# Mutating an antibody Fv against a KTSC domain-containing protein

The target was a KTSC domain-containing protein from Burkholderiaceae, whose residues carry no prefix here: MSKITEAEFSDAAKNNAIKHASVVRTDKGYLFVVELSWKEGLHTLYTFRNEPRTWASLDRMMNYFEKHDLNVSVITLQWKPKS

The starting Fv, numbered sequentially along its heavy (H:) and light (L:) chains, was: VH: EVQLVESGGGLVQPGGSLRLSCAASGFTFSDESMNWVRQAPGKGLEWVGEIRNIYLSYTTHYAESVKGRFTISRDDSKNSLYLQMNSLKTEDTAVYYCARLIATAVGGGFEPRSRIPWGQGTTVTVSS VL: DIVMTQTPLSLSVTPGQPASISCKSSQSLLNYKDHYSLNWVLQKPGQSPQRLIYELSKRDSGVPDRFSGSGSGTDFTLKISRVEAEDVGVYYCMQRISGYTFGQGTKLEIK

A model of the two together, with the target as the first chain:
């Protein structure tokens, strides 16, 4: 429901339709969450298997964005203790 | 039940200050971006400003008519939204509503879009 | 600054008849591809405003399907297929491309 696929994210990034990007730390790693210009709500990046995409570290997340040429100029890190 | 309840309105002289509060219940307040909207007597709705949720870094935005005079803040631990109004003018006389204008909740899970009623409003009268 | 202009400012409708409210923006509300950032809000007599329609044509929870939103570019319409007594109130359009701006409102009354 409040999800975005990798294809949708890539298209939104190319079209400057990502208003804000946030990284959220969870028990299962880091999630990537975006605010889109055309849909209300926050959307979590999902894999093709319909699961939240997670990274074990911020370095791996940044490598993923570089590898896929995903342009996000500002990313906010959400600092929360593990639940 | 889902509720927004404004308070703190009253009579104040031009140049004065007033602080409005909005108490939220029945939903995850910290996940929502929140707004103040006002309605002058016998007039239409006017957006005052917005404060974004924690995932959007609590950034604020204001209508040009109040920029520099009004400040929106929130305390997620108290489920509360605030509007500090300084340098009040007679044209600021209105009923002030606390509202969610767009749904912003994600919470790391999925949630059906739920309706959050606007508050009942609190009346601010600025006159000498 | 995006100005939202509504017409008519007041209308009186026989129950069971359709109603149509126009909203015109001073600049395009086209967002990403074919999406338009236009909402509709209703304020019933003696009540606080409530959202009806978001993202041009999507009905909020609990809104009857006799309400429909449409439009493109700068021209938008709210239609009520068959007006009921409970539909009385003031209808506002709202843009959210740049800040939020409401139209001046359209008062709907029953004859």
């Amino acid at each position: 429901m409040s999800k975005i696929t990798e294809a949708e994210f890539s298209d939104a990034a190319k079209n400057n339709a990502i208003k804000h990007a946030s990284v959220v730390r969870t028990d299962k790693g880091y999630l990537f969450v975006v605010e889109l210009s055309w849909k209300e709500g926050l959307h979590t990046l999902y894999t093709f298997r319909n699961e939240p995409r997670t990274w074990a570290s911020l370095d791996r997340m940044m490598n993923y964005f570089e590898k896929h040429d995903l342009n996000v100029s500002v990313i906010t890190l959400q600092w929360k203790p593990k639940s | 039940e889902v509720q927004l309840v404004e308070s703190g309105g009253g009579l104040v002289q031009p140049g004065g200050s007033l602080r409005l509060s909005c108490a939220a219940s029945g939903f995850t307040f910290s996940d929502e971006s929140m707004n103040w909207v006002r309605q002058a007597p016998g007039k239409g709705l006017e957006w005052v400003g917005e404060i974004r949720n924690i995932y959007l870094s609590y950034t604020t935005h204001y209508a040009e008519s109040v920029k520099g005079r009004f400040t929106i803040s929130r305390d997620d631990s108290k489920n509360s939204l605030y509007l500090q109004m300084n340098s009040l003018k007679t044209e600021d006389t209105a009923v002030y509503y606390c509202a969610r204008l767009i749904a912003t909740a994600v919470g790391g899970g999925f949630e059906p879009r739920s309706r959050i009623p606007w508050g009942q409003g609190t009346t601010v009268t600025v006159s000498s | 600054d995006i100005v939202m202009t509504q017409t008519p400012l007041s209308l009186s409708v026989t129950p069971g008849q359709p109603a149509s409210i126009s909203c015109k923006s001073s600049q395009s509300l086209l967002n990403y591809k074919d999406h338009y950032s236009l909402n509709w809000v209703l304020q019933k007599p003696g009540q606080s405003p409530q959202r009806l329609i978001y993202e041009l044509s999507k009905r909020d929870s609990g809104v009857p399907d006799r309400f429909s939103g449409s439009g493109s570019g700068t021209d938008f319409t709210l239609k009520i297929s068959r007006v009921e007594a409970e539909d009385v109130g003031v209808y506002y359009c709202m843009q959210r491309i740049s800040g939020y701006t409401f139209g001046q409102g359209t008062k709907l009354e029953i004859k």

All structures and changes in binding were predicted by computer, and none was measured at the bench.

## Step 1: H:Phe110Met and L:Glu55Pro

With H:Phe110Met and L:Glu55Pro, the Fv ranked lower than the starting sequence, which remained the working design. In CDR-L2, L:Glu55 had rested against target Lys39 and hydrogen-bonded to the backbone of Glu40, though at the price of bringing two negative charges together. Proline removed that repulsion along with both favorable contacts, and a new salt bridge from L:Arg96 to Glu35 evidently did not compensate. Neither residue at H:110 in CDR-H3 engaged the target consistently, but an indirect effect there remained possible.

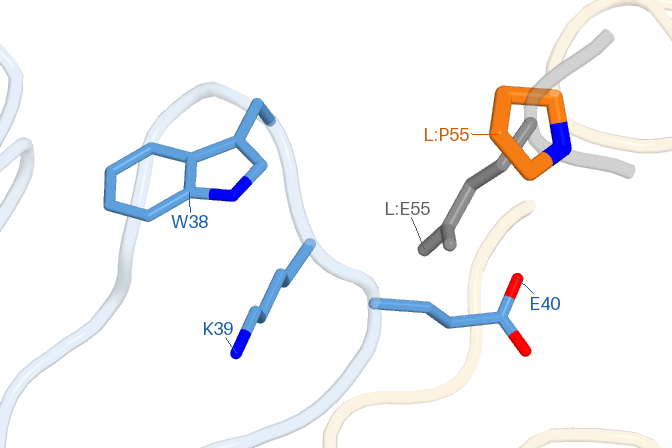
L:Glu55Pro, with the old side chain in gray, the new one in orange, and target Trp38, Lys39 and Glu40 in blue. Each close-up shows one of several predicted models, with close polar atoms joined by dashes; the text follows the consensus of the predictions, so the two can differ.

## Step 2: H:Asn53Asp

H:Asn53Asp lowered the predicted affinity and was dropped. Both the amide and the acid at this CDR-H2 position only grazed target Leu42, but nearby H:Tyr55 lost its packing against Gln78. The added negative charge may have shifted the loop.

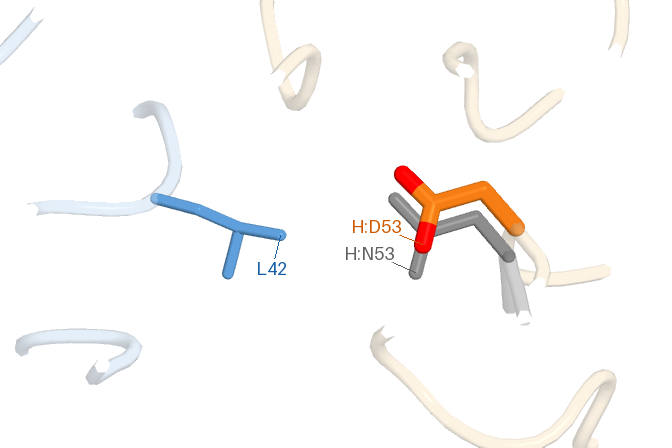
H:Asn53Asp beside target Leu42.

## Step 3: H:Glu111Phe and L:Arg96His

When H:Glu111Phe was paired with L:Arg96His, the modelled interface deteriorated, and neither was kept. L:Arg96 in CDR-L3 had sat near the similarly charged target Lys19. Histidine ended that pairing but formed no lasting contact, and H:111 in CDR-H3 had none before or after. Elsewhere, H:Thr104 gained a backbone hydrogen bond with Leu42, while H:Tyr55 left Gln78 and L:Asn31 lost a hydrogen bond to target Ser37. Removing an apparent repulsion was thus no guarantee of improvement.

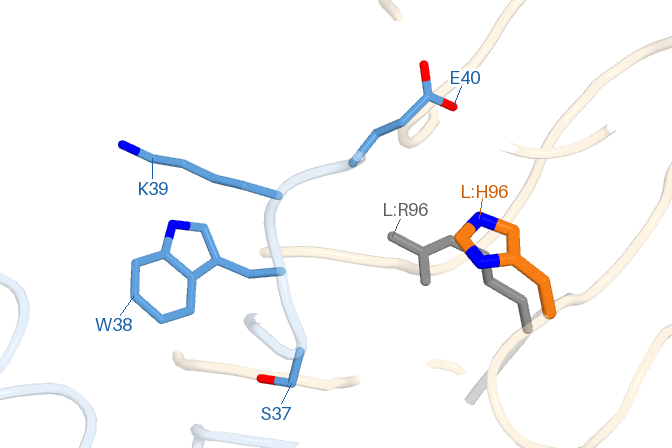
L:Arg96His with target Ser37, Trp38, Lys39 and Glu40.

## Step 4: H:Tyr55Thr

H:Tyr55Thr strengthened the modelled interaction and entered the working design. The CDR-H2 tyrosine had spread over target Val24, Leu42 and Gln78, hydrogen-bonding to Lys80 and, through its backbone, to His20 and Ser22. Threonine kept only the Ser22 bond and the Leu42 packing, and added a hydrogen bond to Gln78. In CDR-H3, H:Thr104 gained a backbone-to-backbone bond with Leu42. The smaller polar side chain may have let both loops settle better against the target's strands.

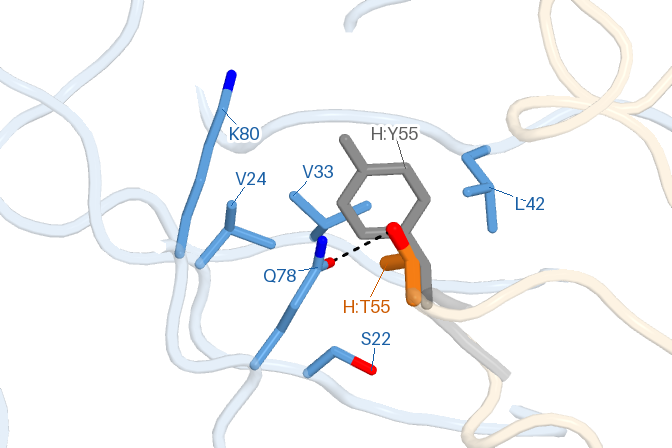
H:Tyr55Thr among target Ser22, Val24, Val33, Leu42, Gln78 and Lys80.

## Step 5: L:Ser37Leu

L:Ser37Leu was inferior by the score and was set aside. The CDR-L1 serine had only brushed target Ser37 and Trp38, whereas leucine packed against Trp38 and Lys39. However, H:Leu56 came away from Glu35, and the backbone bond between H:Thr104 and Leu42 disappeared. The extra bulk may have bought local contact by displacing the heavy chain.

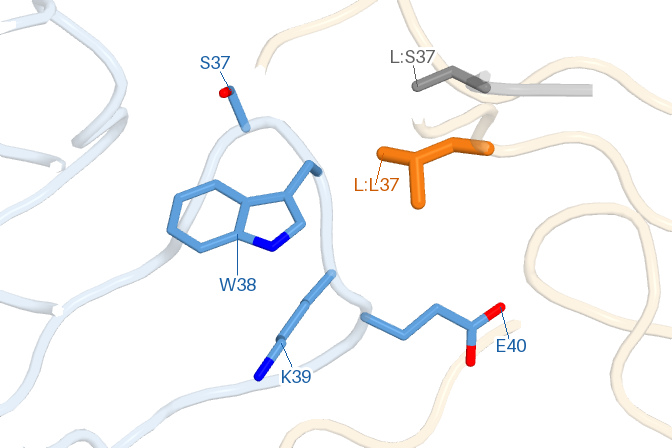
L:Ser37Leu next to target Ser37, Trp38, Lys39 and Glu40.

## Step 6: H:Thr104Met and L:Asn31Gln

Together, H:Thr104Met and L:Asn31Gln gave a higher predicted affinity, and both were carried forward. Methionine preserved threonine's backbone bond and packing with target Leu42, and its longer, flexible side chain also reached Glu35 and Gly41. In CDR-L1, glutamine still lay against target Ser37 and Trp38 but lacked asparagine's hydrogen bonds to that serine. The broader methionine packing was a plausible source of the gain, although the two mutations were not tested separately.

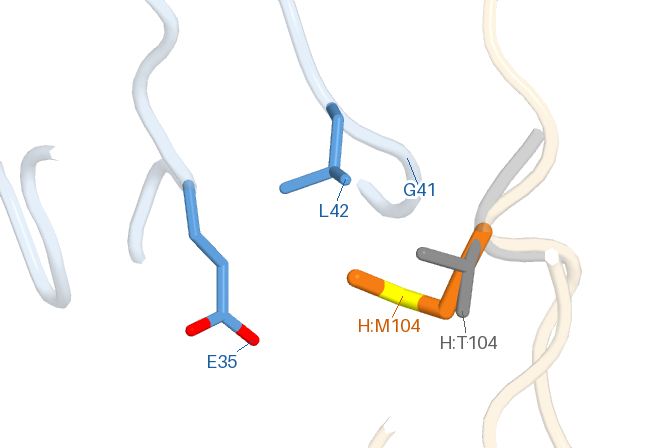
H:Thr104Met with target Glu35, Gly41 and Leu42.

## Step 7: L:Ser37Tyr

L:Ser37Tyr made the modelled interaction weaker and was discarded. In the working design, L:Ser37 now hydrogen-bonded to the backbone of target Ser37. Tyrosine bonded to the backbones of target Leu36 and Ser37 and packed against Ser37 and Trp38. Its neighbors lost packing, however: L:Gln31 with target Ser37, L:Tyr32 with Ala12, and L:Arg96 with Glu40. Like leucine, this large side chain seemed to disturb the surrounding fit.

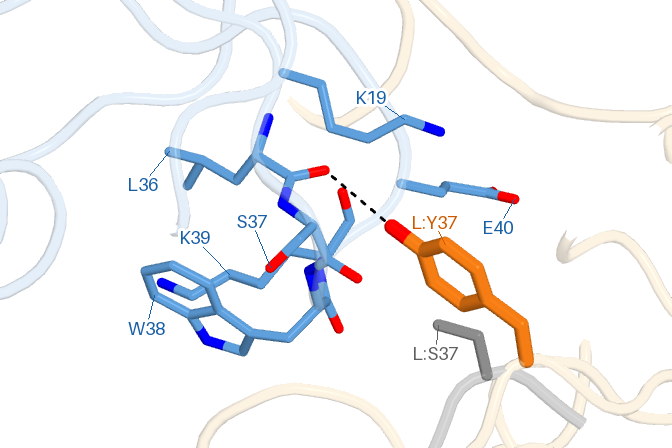
L:Ser37Tyr amid target Lys19, Leu36, Ser37, Trp38, Lys39 and Glu40.

## Step 8: L:Ser98Asn

L:Ser98Asn left the predicted affinity about the same, so the working design kept serine. Neither residue at this CDR-L3 position made a persistent contact with the target. L:Tyr32 lost its packing against Ala12 at no clear cost, suggesting that this contact mattered little.

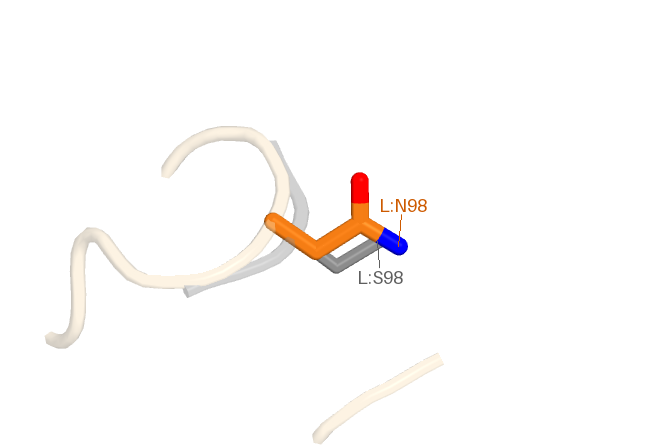
L:Ser98Asn, with no target residue near enough to be drawn.

## Step 9: L:Tyr54Arg and L:Glu55Arg

The double mutant L:Tyr54Arg and L:Glu55Arg ranked lower and was not adopted. Framework residue L:Tyr54 had leaned on target Glu40, which its replacement scarcely reached. L:Arg55 stayed against Lys39, shedding both glutamate's hydrogen bond to the Glu40 backbone and its charge repulsion. Neither new arginine formed a salt bridge with Glu40. Although L:Gln31 and L:Arg96 gained hydrogen bonds to the target backbone, H:Ile54 lost contact with Gln78. Two adjacent arginines may have placed too much positive charge near Lys39.

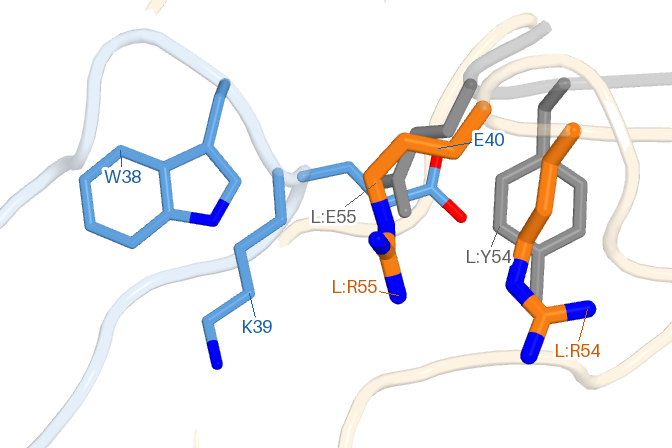
L:Tyr54Arg and L:Glu55Arg near target Trp38, Lys39 and Glu40.

## Step 10: H:Met104Ile and L:Ser37Val

Combining H:Met104Ile with L:Ser37Val produced a design roughly level by the score, and the working design stayed as it was. Isoleucine retained packing on target Leu42 but gave up the backbone bond and the contacts with Glu35 and Gly41. Valine traded serine's hydrogen bond for packing against Trp38, while the L:Gln31 backbone gained a bond to target Ser37. Either both mutations were tolerated or their effects cancelled.

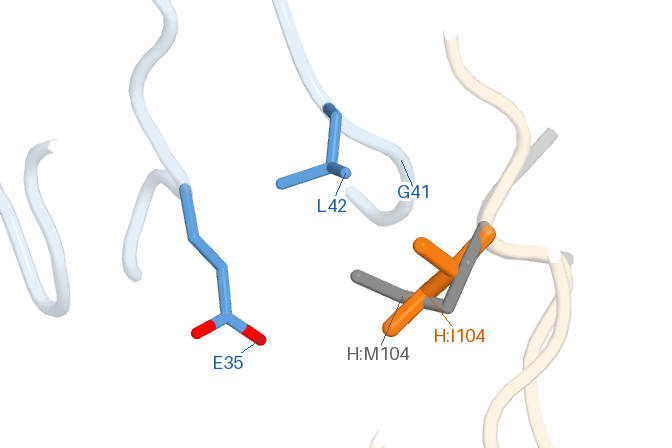
H:Met104Ile beside target Glu35, Gly41 and Leu42.

## Step 11: H:Arg52Met and H:Thr55Val

After H:Arg52Met and H:Thr55Val, the modelled interface deteriorated, and both CDR-H2 mutations were rejected. Uncharged methionine could not reproduce arginine's salt bridge with target Glu35. Valine kept the backbone bond to Ser22 and packed against Val33 and Leu42, but had no hydroxyl to offer Gln78. New hydrogen bonds elsewhere, including one from H:Ser57 to Thr76, apparently did not make up for these polar losses.

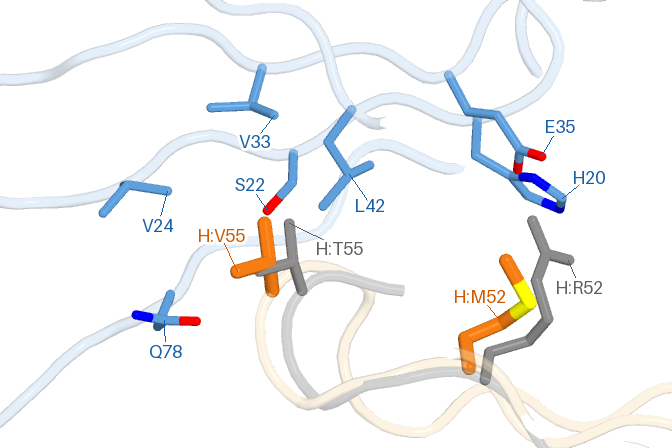
H:Arg52Met and H:Thr55Val with target His20, Ser22, Val24, Val33, Glu35, Leu42 and Gln78.

## Step 12: H:Ser57Gly and L:Glu55Arg

H:Ser57Gly with L:Glu55Arg was superior by the score, and both joined the working design. Arginine again rested against target Lys39 without glutamate's hydrogen bond to, or repulsion from, Glu40. In CDR-H2, glycine only skimmed the target, as serine had. H:Thr55 gained packing against Val33, and H:Val106 gained a backbone bond with Ser2 and contact with Gly41. Meanwhile, H:Met104 left Gly41, L:Tyr32 left Ala12 and L:Tyr54 left Glu40.

Charge relief, glycine's backbone freedom or both could have favored this rearrangement. L:Glu55Arg had also been in the lower-ranked pair of step 9, which showed why a mutation should not be judged from a single combination.

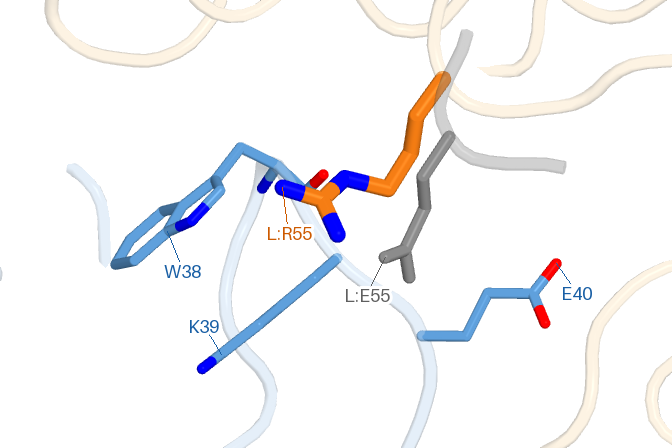
L:Glu55Arg alongside target Trp38, Lys39 and Glu40.

## Step 13: L:Gln31Leu and L:His35Pro

L:Gln31Leu and L:His35Pro made the modelled interaction far weaker and were abandoned. Both original CDR-L1 residues had packed against target Trp38, and neither replacement did. The salt bridge from L:Lys33 to Asp11 also vanished, as did the bonds from L:Ser37 to target Ser37 and from H:Val106 to Ser2. Proline's constrained backbone may have distorted the loop, though leucine could have contributed.

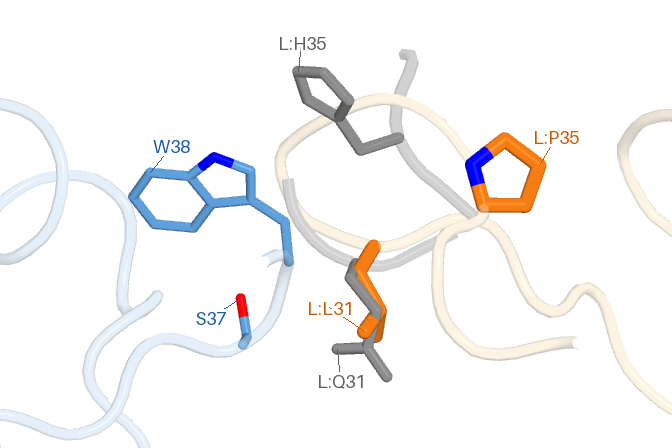
L:Gln31Leu and L:His35Pro with target Ser37 and Trp38.

## Step 14: H:Leu56Arg and H:Gly107Asn

The variant carrying H:Leu56Arg and H:Gly107Asn ranked far lower and was not retained. H:Leu56 in CDR-H2 had nestled among target His20, Glu35 and Leu42, while H:Gly107 in CDR-H3 had no stable contact. The mutant could not be placed reliably on the target, so its contacts offered no explanation. A long, charged arginine might have fitted the leucine's site poorly, or CDR-H3 might have needed glycine's flexibility.

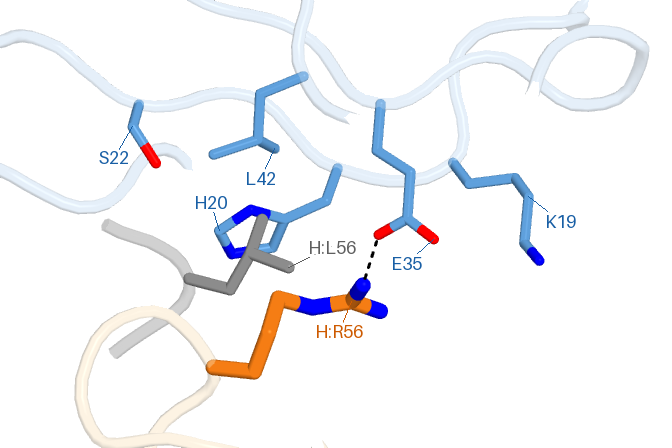
H:Leu56Arg with target Lys19, His20, Ser22, Glu35 and Leu42.

## Step 15: H:Arg52Asn

On its own, H:Arg52Asn lowered the predicted affinity sharply, so arginine stayed. The short, neutral asparagine lost the salt bridge with target Glu35 and merely grazed His20. H:Leu56 also came off Glu35, and H:Val106 and L:Ser37 lost their hydrogen bonds. New contacts by H:Thr55, H:Met104 and L:Tyr32 did not offset this. Together with step 11, the result pointed to the salt bridge as an anchor of the modelled complex.

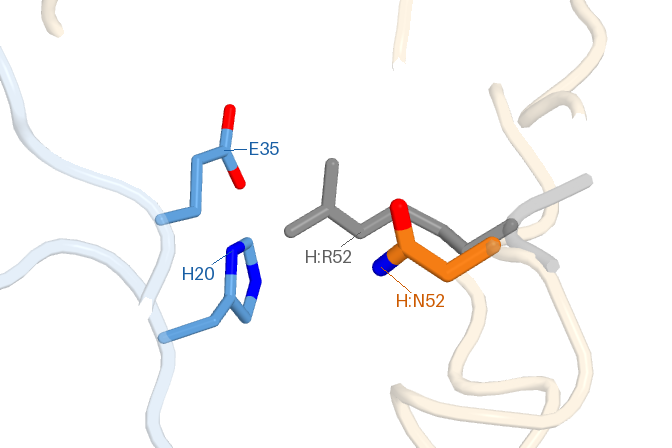
H:Arg52Asn near target His20 and Glu35.

## Step 16: H:Met104Thr and L:Ile97Tyr

With the reversion H:Met104Thr and the mutation L:Ile97Tyr, the modelled interface deteriorated badly, and neither was kept. Threonine held the backbone bond with target Leu42 but not the packing. In CDR-L3, isoleucine's faint contact with Lys19 gave way to no consistent contact for tyrosine. H:Val106 lost its Ser2 bond and Gly41 packing, and L:Ser37 lost its hydrogen bond. Because threonine had served in earlier working designs, the large drop could not safely be assigned to the reversion alone.

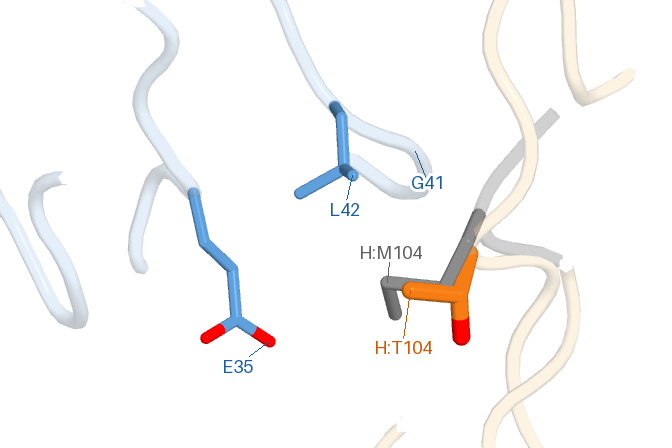
H:Met104Thr next to target Glu35, Gly41 and Leu42.

## Step 17: H:Ile54Gln and H:Ala103Ile

The pair H:Ile54Gln and H:Ala103Ile proved far inferior by the score, leaving the working design unchanged. In CDR-H2, glutamine replaced isoleucine's packing against target Gln78 with glancing contacts from Gln78 to Pro81, and H:Thr55 lost its hydrogen bond to Gln78. In CDR-H3, isoleucine preserved alanine's backbone bonds to Glu40 and Gly41. The visible losses thus centered on Gln78, though strain from the bulkier H:Ile103 was also possible.

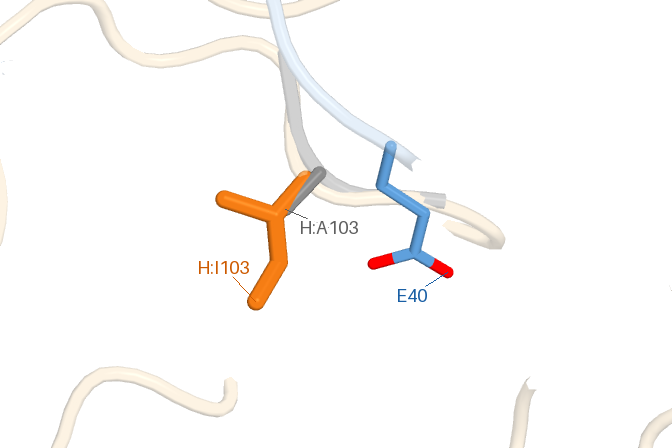
H:Ala103Ile beside target Glu40.

## The final design and what the predictions favored

The best design emerged from step 12 and carried H:Tyr55Thr, H:Ser57Gly, H:Thr104Met, L:Asn31Gln and L:Glu55Arg. It ranked far higher than the starting Fv, and its interface was predicted with confidence.

Its sequence was: VH: EVQLVESGGGLVQPGGSLRLSCAASGFTFSDESMNWVRQAPGKGLEWVGEIRNITLGYTTHYAESVKGRFTISRDDSKNSLYLQMNSLKTEDTAVYYCARLIAMAVGGGFEPRSRIPWGQGTTVTVSS VL: DIVMTQTPLSLSVTPGQPASISCKSSQSLLQYKDHYSLNWVLQKPGQSPQRLIYRLSKRDSGVPDRFSGSGSGTDFTLKISRVEAEDVGVYYCMQRISGYTFGQGTKLEIK

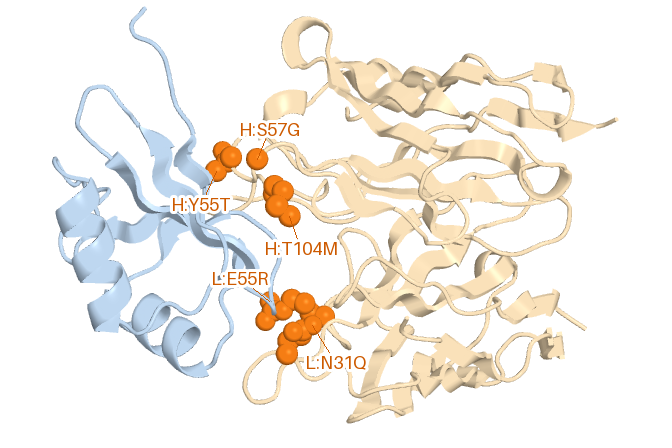
The final complex, with the target in pale blue, the binder in pale orange and the side chains that differ from the start as orange spheres.

Against the target's strands, the predictions favored arginine at H:52 to pair with Glu35, and a small polar threonine at H:55 to bond with Gln78. Single mutations supported both choices. Paired mutations suggested, less firmly, hydrophobic side chains around them: H:Ile54 against Gln78, H:Leu56 among His20, Glu35 and Leu42, and methionine or perhaps isoleucine at H:104 against Leu42. CDR-H3 added backbone bonds from H:Ala103, H:Met104 and H:Val106 to Glu40, Gly41, Leu42 and Ser2.

On the light chain, the favored model had L:Gln31, L:Tyr32 and L:His35 gathered around target Trp38, with a small residue at L:37. Positive side chains met the target's acids, L:Lys33 pairing with Asp11 and L:Arg51 with Glu40, while L:Arg55 lay against Lys39.

The predictions argued against neutral replacements for H:Arg52, aspartate at H:53, and leucine or tyrosine at L:37. They also disfavored combinations containing proline at L:35 or L:55, arginine at H:56, or arginines at both L:54 and L:55. Overall, they rewarded side chains that let the neighboring loops fit the target, even when those side chains touched less of it themselves.